# Side-chain changes in a minibinder against a LuxR-type helix-turn-helix protein

The site on this HTH luxR-type domain-containing protein from Haloquadratum walsbyi posed a problem of mixed chemistry. Its tryptophans and aliphatic side chains lay among lysines, arginine and acidic residues, so a binder had to cover nonpolar surface while accommodating nearby charges.

Target sequence: MDGSGGNIALSERQKEAWKLVEHENMSYGVAAEMMGITKDTLEKHLIACRQRKQDWQHTIEWMNGNSSNTEHE

Starting 82-residue minibinder: LSNLSKTERLESMLEINISYMKRIIKMYKESPKTKEVKEAFAYIADAFAFGAFEFELVVDSDESKKLLKELKKLVKELEALI

Predicted starting complex, target first:
């Protein structure tokens, strides 16, 4: 594993941050405290997850728009 | 007027993701296996792995859990081909 650039696999800690904030609706401060990390580190974890979600959503939209009928957008 | 239930919407979204993963695998099999193509499809596999993770947090029926297992299988299949 080269480790940088092309590897976008999420760590378990990054996924934990996403679950606490986005699915359990915890504030950034509370989530960071529960995980034993800084708020800045939590925000970096969330950015990584948000990028993957955007990639997923964009691929879905692209596949929907190119081959089946589209709902639009 | 009735709306689709949360469970029905979840199952529909999973079926869409499964359908798209099957098409993506077919596209990869038909593509030249250059480094650039392999990297693009690895990126897509990681994106759908994230989708599977998000579905895992919310699956709530035997059918949605079965569909999630199928989606995870397809992600693993693509990863293995790359």
């Amino acid at each position: 594993m080269d480790g940088s650039g092309g590897n976008i696999a999420l760590s378990e800690r990054q996924k934990e941050a996403w679950k606490l904030v986005e699915h359990e609706n915890m504030s950034y401060g509370v989530a960071a405290e529960m995980m034993g990390i800084t708020k800045d580190t939590l925000e970096k974890h969330l950015i990584a997850c948000r990028q993957r979600k955007q990639d997923w959503q964009h691929t879905i939209e692209w596949m929907n728009g190119n081959s089946s009928n589209t709902e639009h957008e | 007027l009735s709306n689709l239930s949360k469970t029905e919407r979840l199952e529909s979204m999973l079926e869409i993701n499964i359908s798209y993963m099957k098409r993506i695998i077919k596209m990869y099999k038909e593509s030249p296996k250059t480094k650039e193509v392999k990297e693009a499809f690895a990126y897509i596999a990681d994106a759908f792995a994230f989708g599977a993770f998000e579905f895992e947090l919310v699956v709530d029926s035997d059918e949605s859990k079965k569909l999630l297992k199928e989606l995870k299988k397809l992600v693993k299949e693509l990863e293995a081909l790359i």

All structures were computed, and every change in binding reflects a model's prediction rather than a measurement.

The binder's first helix lay against the target's W56 to N64 stretch, while its second reached W18, R52, K53 and W56. Each design was made from, and compared with, the working design, the best up to that point.

## A47->R

A47->R left predicted affinity essentially unchanged. Like alanine, the arginine on the second helix packed against the target's D55 and W56, and it added a hydrogen bond to T59. Binder D46 gained a salt bridge with target R52, while binder M27 lost target W62. The change was not kept.

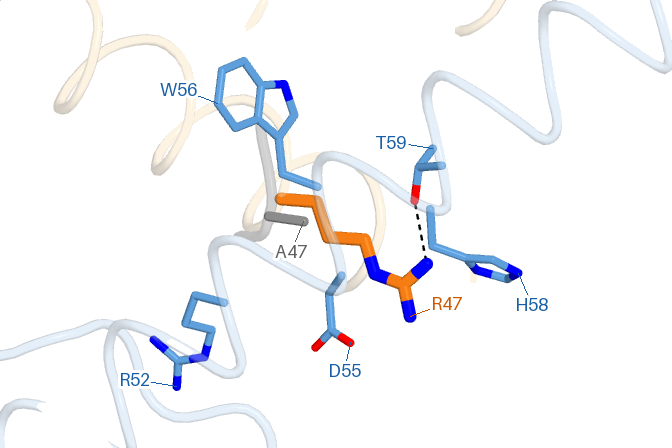
A47->R near target D55, W56 and T59, with the old side chain gray, the new one orange and target residues blue. In every panel, a dashed line is a polar contact in that particular model; a bond that most other predictions lack is treated as absent in the text.

## D46->Y + G51->S + F53->H

D46->Y + G51->S + F53->H came out far behind in the prediction. Binder D46 had grazed the target's I8 and A9, G51 had grazed W56, and F53 had rested on K15 and W18. Larger side chains at 46 and 51 may have caused crowding, but no reliable pose emerged to show it.

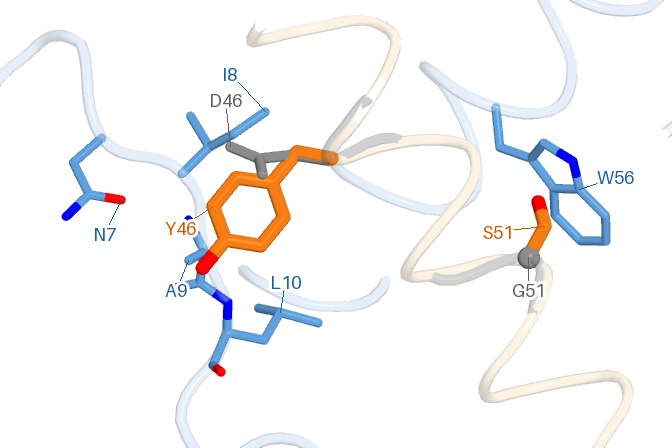
D46->Y + G51->S laid onto the earlier pose, near target I8, A9 and W56.

## R23->M + M27->F + F50->L

Predicted affinity fell sharply with R23->M + M27->F + F50->L, and the complex could not be modelled with confidence. Binder R23 and M27 had covered the target's M63, while F50 had nestled among its L10, W18, C49, R52 and K53. Leucine may have underfilled that space, although the three effects were inseparable.

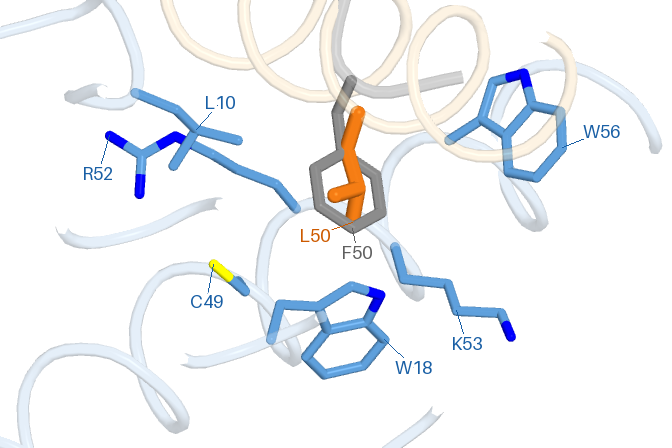
F50->L among target L10, W18, C49, R52 and K53.

## E54->K

E54->K was predicted to bind more weakly. The glutamate had hydrogen-bonded to the target's W18 and H23, paired with K53 and packed on W56. Lysine touched W18 but brought a positive charge close to K53, a likely source of repulsion. Binder F48 also lost target I60.

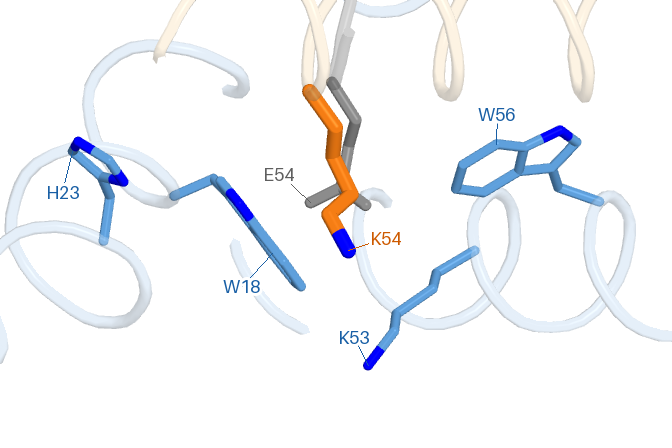
E54->K near target W18, H23, K53 and W56.

## Y20->L + G51->E + L57->S

Y20->L + G51->E + L57->S underperformed badly in silico, yielding no trustworthy pose. Binder Y20 had covered the target's I60, M63 and N64 and hydrogen-bonded to N64, while L57 had lain against K19 and H23. Lost packing or a glutamate crowding target W56 could each have contributed.

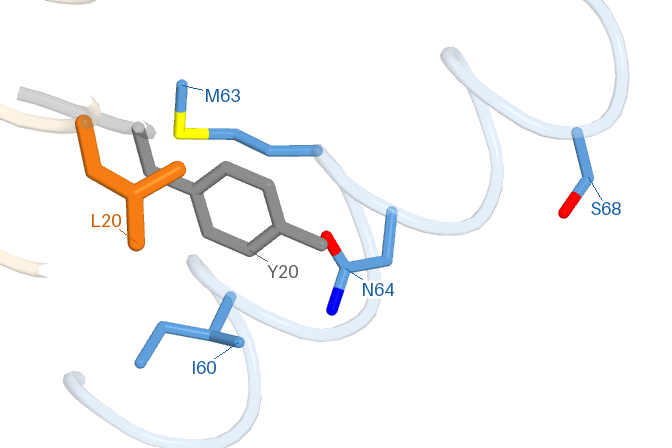
Y20->L near target I60, M63 and N64.

## R23->M

With R23->M alone, predicted affinity held steady. Methionine packed against the target's M63 as arginine had, so the charge seemed dispensable. This pointed to M27->F, F50->L or the combination as the cause of the earlier collapse.

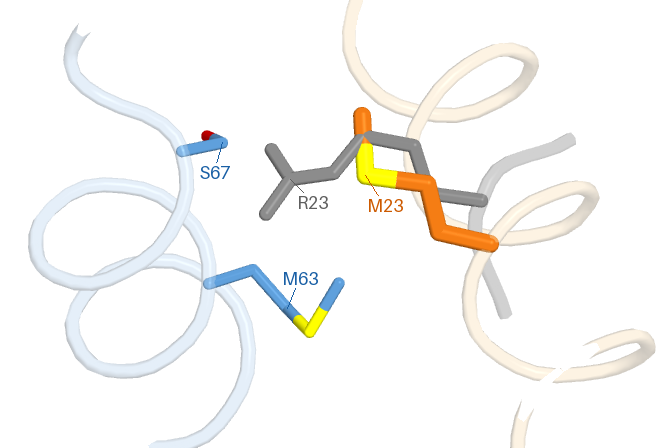
R23->M beside target M63 and S67.

## R23->S

R23->S came out level in the prediction. The short serine only brushed the target's M63, suggesting that packing from this first-helix position contributed little.

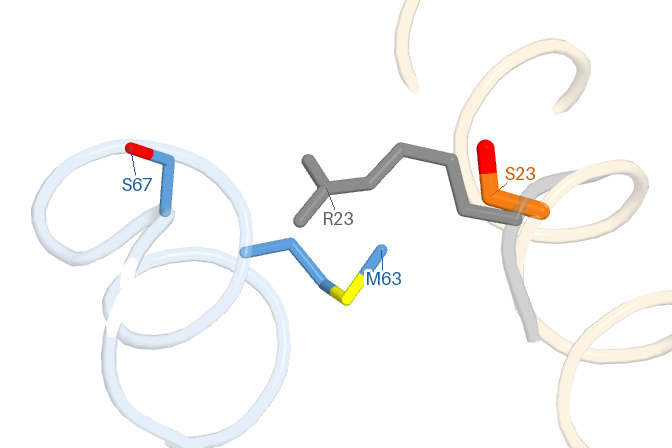
R23->S beside target M63 and S67.

## D46->A

Predicted affinity rose with D46->A, which became the working design. Aspartate had scarcely reached the target's I8 and A9, whereas alanine packed on I8, and binder F50 gained contact with target W56. A methyl group probably suited this nonpolar loop better than a carboxylate, which is costly to strip of water.

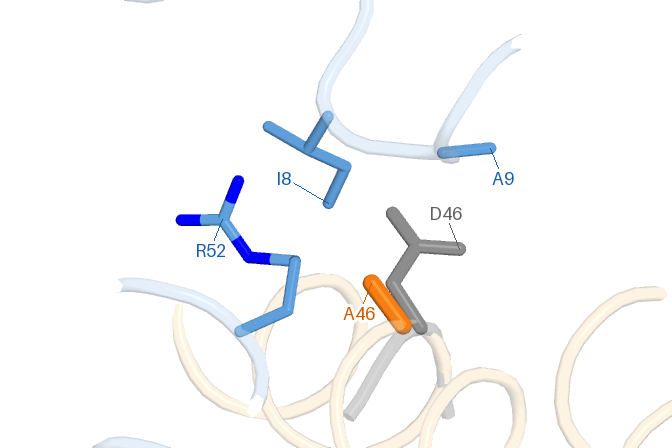
D46->A near target I8, A9 and R52.

## R23->K

R23->K made no appreciable difference to predicted affinity. Lysine preserved both the charge and the packing on target M63, again indicating a tolerant position. Arginine was retained.

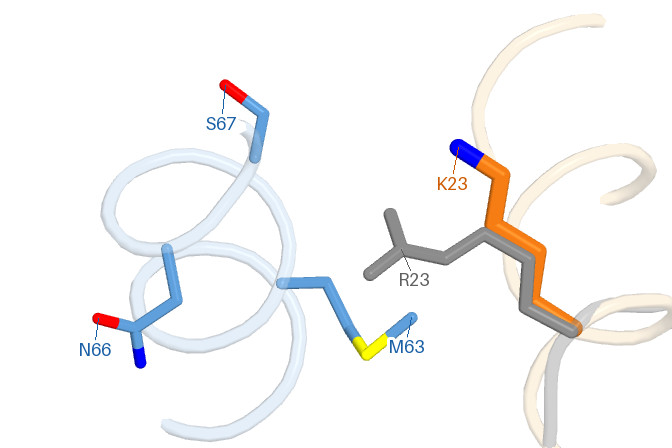
R23->K near target M63, N66 and S67.

## I24->A + E39->Q + Y43->N

I24->A + E39->Q + Y43->N was predicted to bind much more weakly. Binder position 24 nearly lost the target's M63, M27 lost it too, and asparagine gave up the tyrosine's packing on target I8. Neither residue at 39 made a persistent contact. Shedding nonpolar cover on both helices was the likely cost.

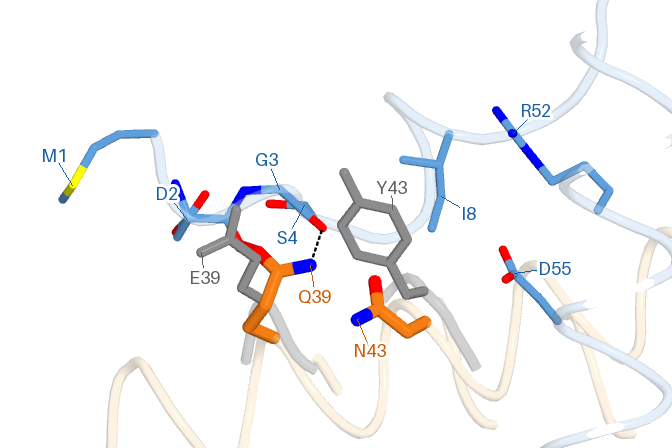
Y43->N + E39->Q near target M1, I8, R52 and D55.

## Y20->A + F53->Y + E54->I

Y20->A + F53->Y + E54->I outperformed the working design in silico and replaced it. Alanine surrendered the packing and hydrogen bond of binder Y20, only grazing target M63. The new tyrosine hydrogen-bonded to the backbone of target K15, and isoleucine traded the glutamate's polar bonds for packing on target W18, K53 and W56.

Binder R23 also gained a hydrogen bond to the target's M63 backbone, Y43 reached R52, and F50 exchanged W56 for K15. No single change could be credited, but the salt bridge from position 54 was evidently dispensable, perhaps because isoleucine suited the two tryptophans.

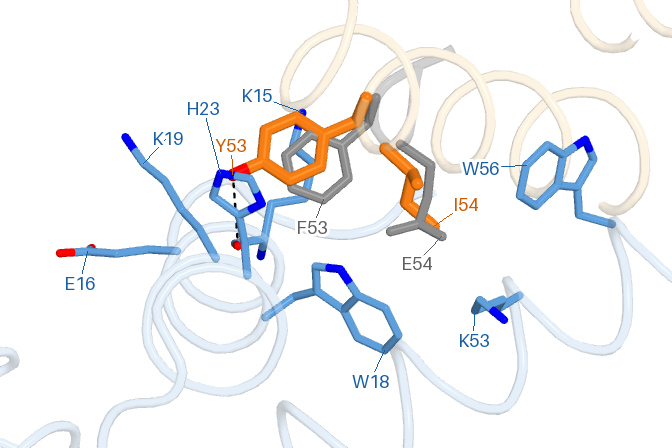
E54->I + F53->Y near target K15, W18, K53 and W56.

## A42->P + Y43->W + F50->V

Predicted affinity was far lower for A42->P + Y43->W + F50->V. Valine kept only target L10 and R52 of the ring's many partners, and binder I54 lost target W18. Proline lost a faint contact with target I8 and may have distorted the second helix. Tryptophan added contact with target D55, without rescuing the design.

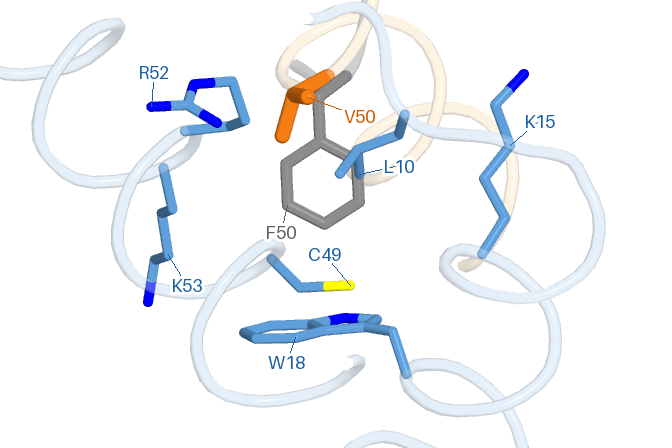
F50->V among target L10, K15, W18, C49, R52 and K53.

## M27->V + E39->Q + Y43->I

M27->V + E39->Q + Y43->I performed on a par with the working design in silico and was not adopted. Valine only skimmed target W62 and glutamine lost target M1, while binder A20 and I24 gained target M63 and T59, respectively. Isoleucine held the target's I8 and swapped R52 for D55, suggesting that position 43 did not require a ring.

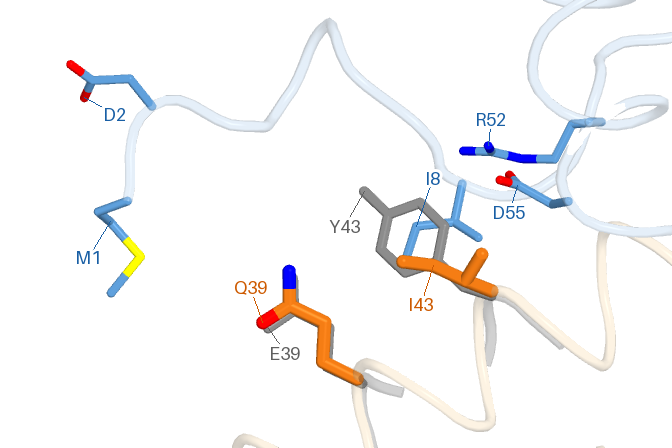
Y43->I + E39->Q near target M1, I8, R52 and D55.

## M27->L + V37->I + Y53->F

Predicted affinity barely moved with M27->L + V37->I + Y53->F, so the working design stood. Leucine gave up most of methionine's contact with target W62 and M63, and position 37 stayed off the interface. Phenylalanine still packed on target K15 without the backbone hydrogen bond, implying that the hydroxyl mattered little.

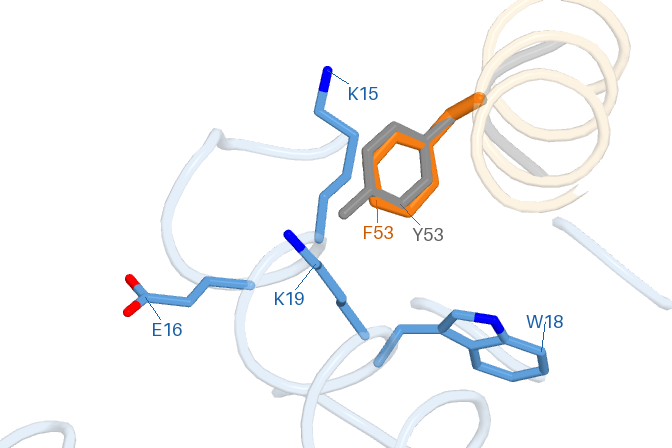
Y53->F near target K15, E16, W18 and K19.

## Y53->L

Y53->L fell far behind in the prediction. Leucine still touched target K15, but binder F50 lost that residue and I54 lost target W18. Since phenylalanine had been tolerated, the missing hydrogen bond was an unlikely explanation. More probably, a flat ring at 53 supported the neighboring packing.

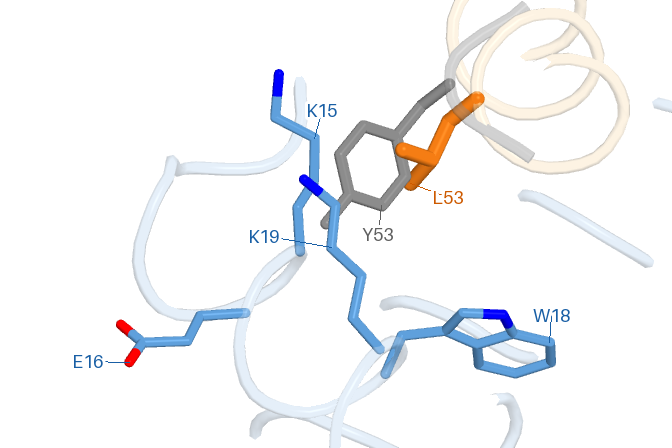
Y53->L near target K15, E16, W18 and K19.

## Y43->D + A47->V + F55->L

Predicted affinity was lower with Y43->D + A47->V + F55->L. Aspartate formed a salt bridge with target R52 but abandoned I8. Valine added target R52 to alanine's contacts, and leucine stayed on target W56. The ion pair may have been a poor exchange for nonpolar packing, though no change was isolated.

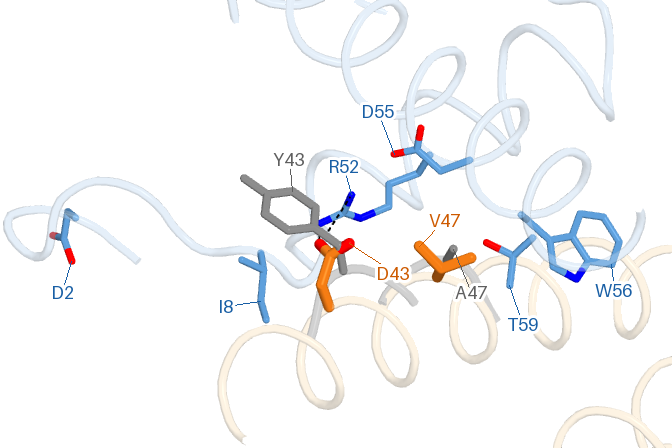
A47->V + Y43->D near target I8, R52, D55 and W56.

## A46->G + G51->D + F55->V

A46->G + G51->D + F55->V caused a steep fall in predicted affinity and left no dependable pose. Glycine removed the methyl that had met the target's I8 and A9, while aspartate and valine replaced two residues bordering its W56. A less stable helix or a buried charge could have been responsible.

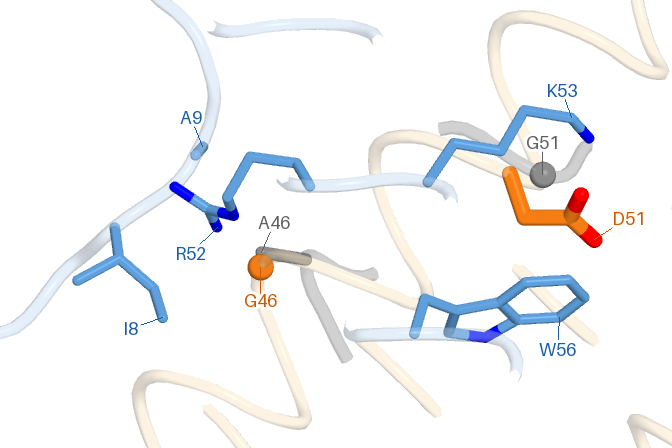
A46->G + G51->D near target I8, A9 and W56.

## The final design

The best design carried D46->A together with Y20->A + F53->Y + E54->I. It was predicted to bind far more tightly than the starting minibinder, with a confidently modelled interface.

Final sequence: LSNLSKTERLESMLEINISAMKRIIKMYKESPKTKEVKEAFAYIAAAFAFGAYIFELVVDSDESKKLLKELKKLVKELEALI

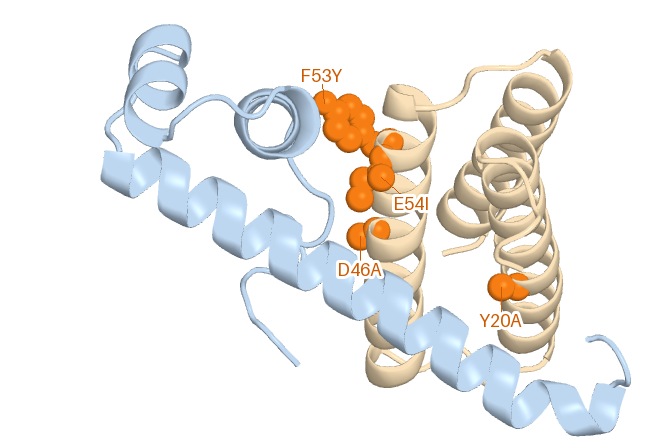
The final complex, with the target pale blue, the binder pale orange and side chains differing from the start as orange spheres.

## What the predictions favor at this site

The predictions favored a largely nonpolar face on the binder's second helix. Its best-supported features were a small alanine at 46 against the target's I8 and A9, and tyrosine or phenylalanine at 53 against K15. Binder F50 made the broadest contact, beside I54 on target W18 and W56, and a large hydrophobic residue at 43 covered target I8. These last three preferences rested on combined changes.

Binder N17, F48 and F55 also met target W56, and I24 covered target M63, but none was tested alone. First-helix positions 20, 23 and 27 accepted smaller side chains in at least some designs.

The clearest things to avoid were lysine at binder position 54, beside target K53, and leucine at 53. Shrinking F50, placing small polar residues at 43 and replacing G51 each occurred only in combinations that lost predicted affinity, so they warranted caution. New salt bridges to target R52 never accompanied a predicted gain, whereas both improvements replaced an acidic side chain with a nonpolar one.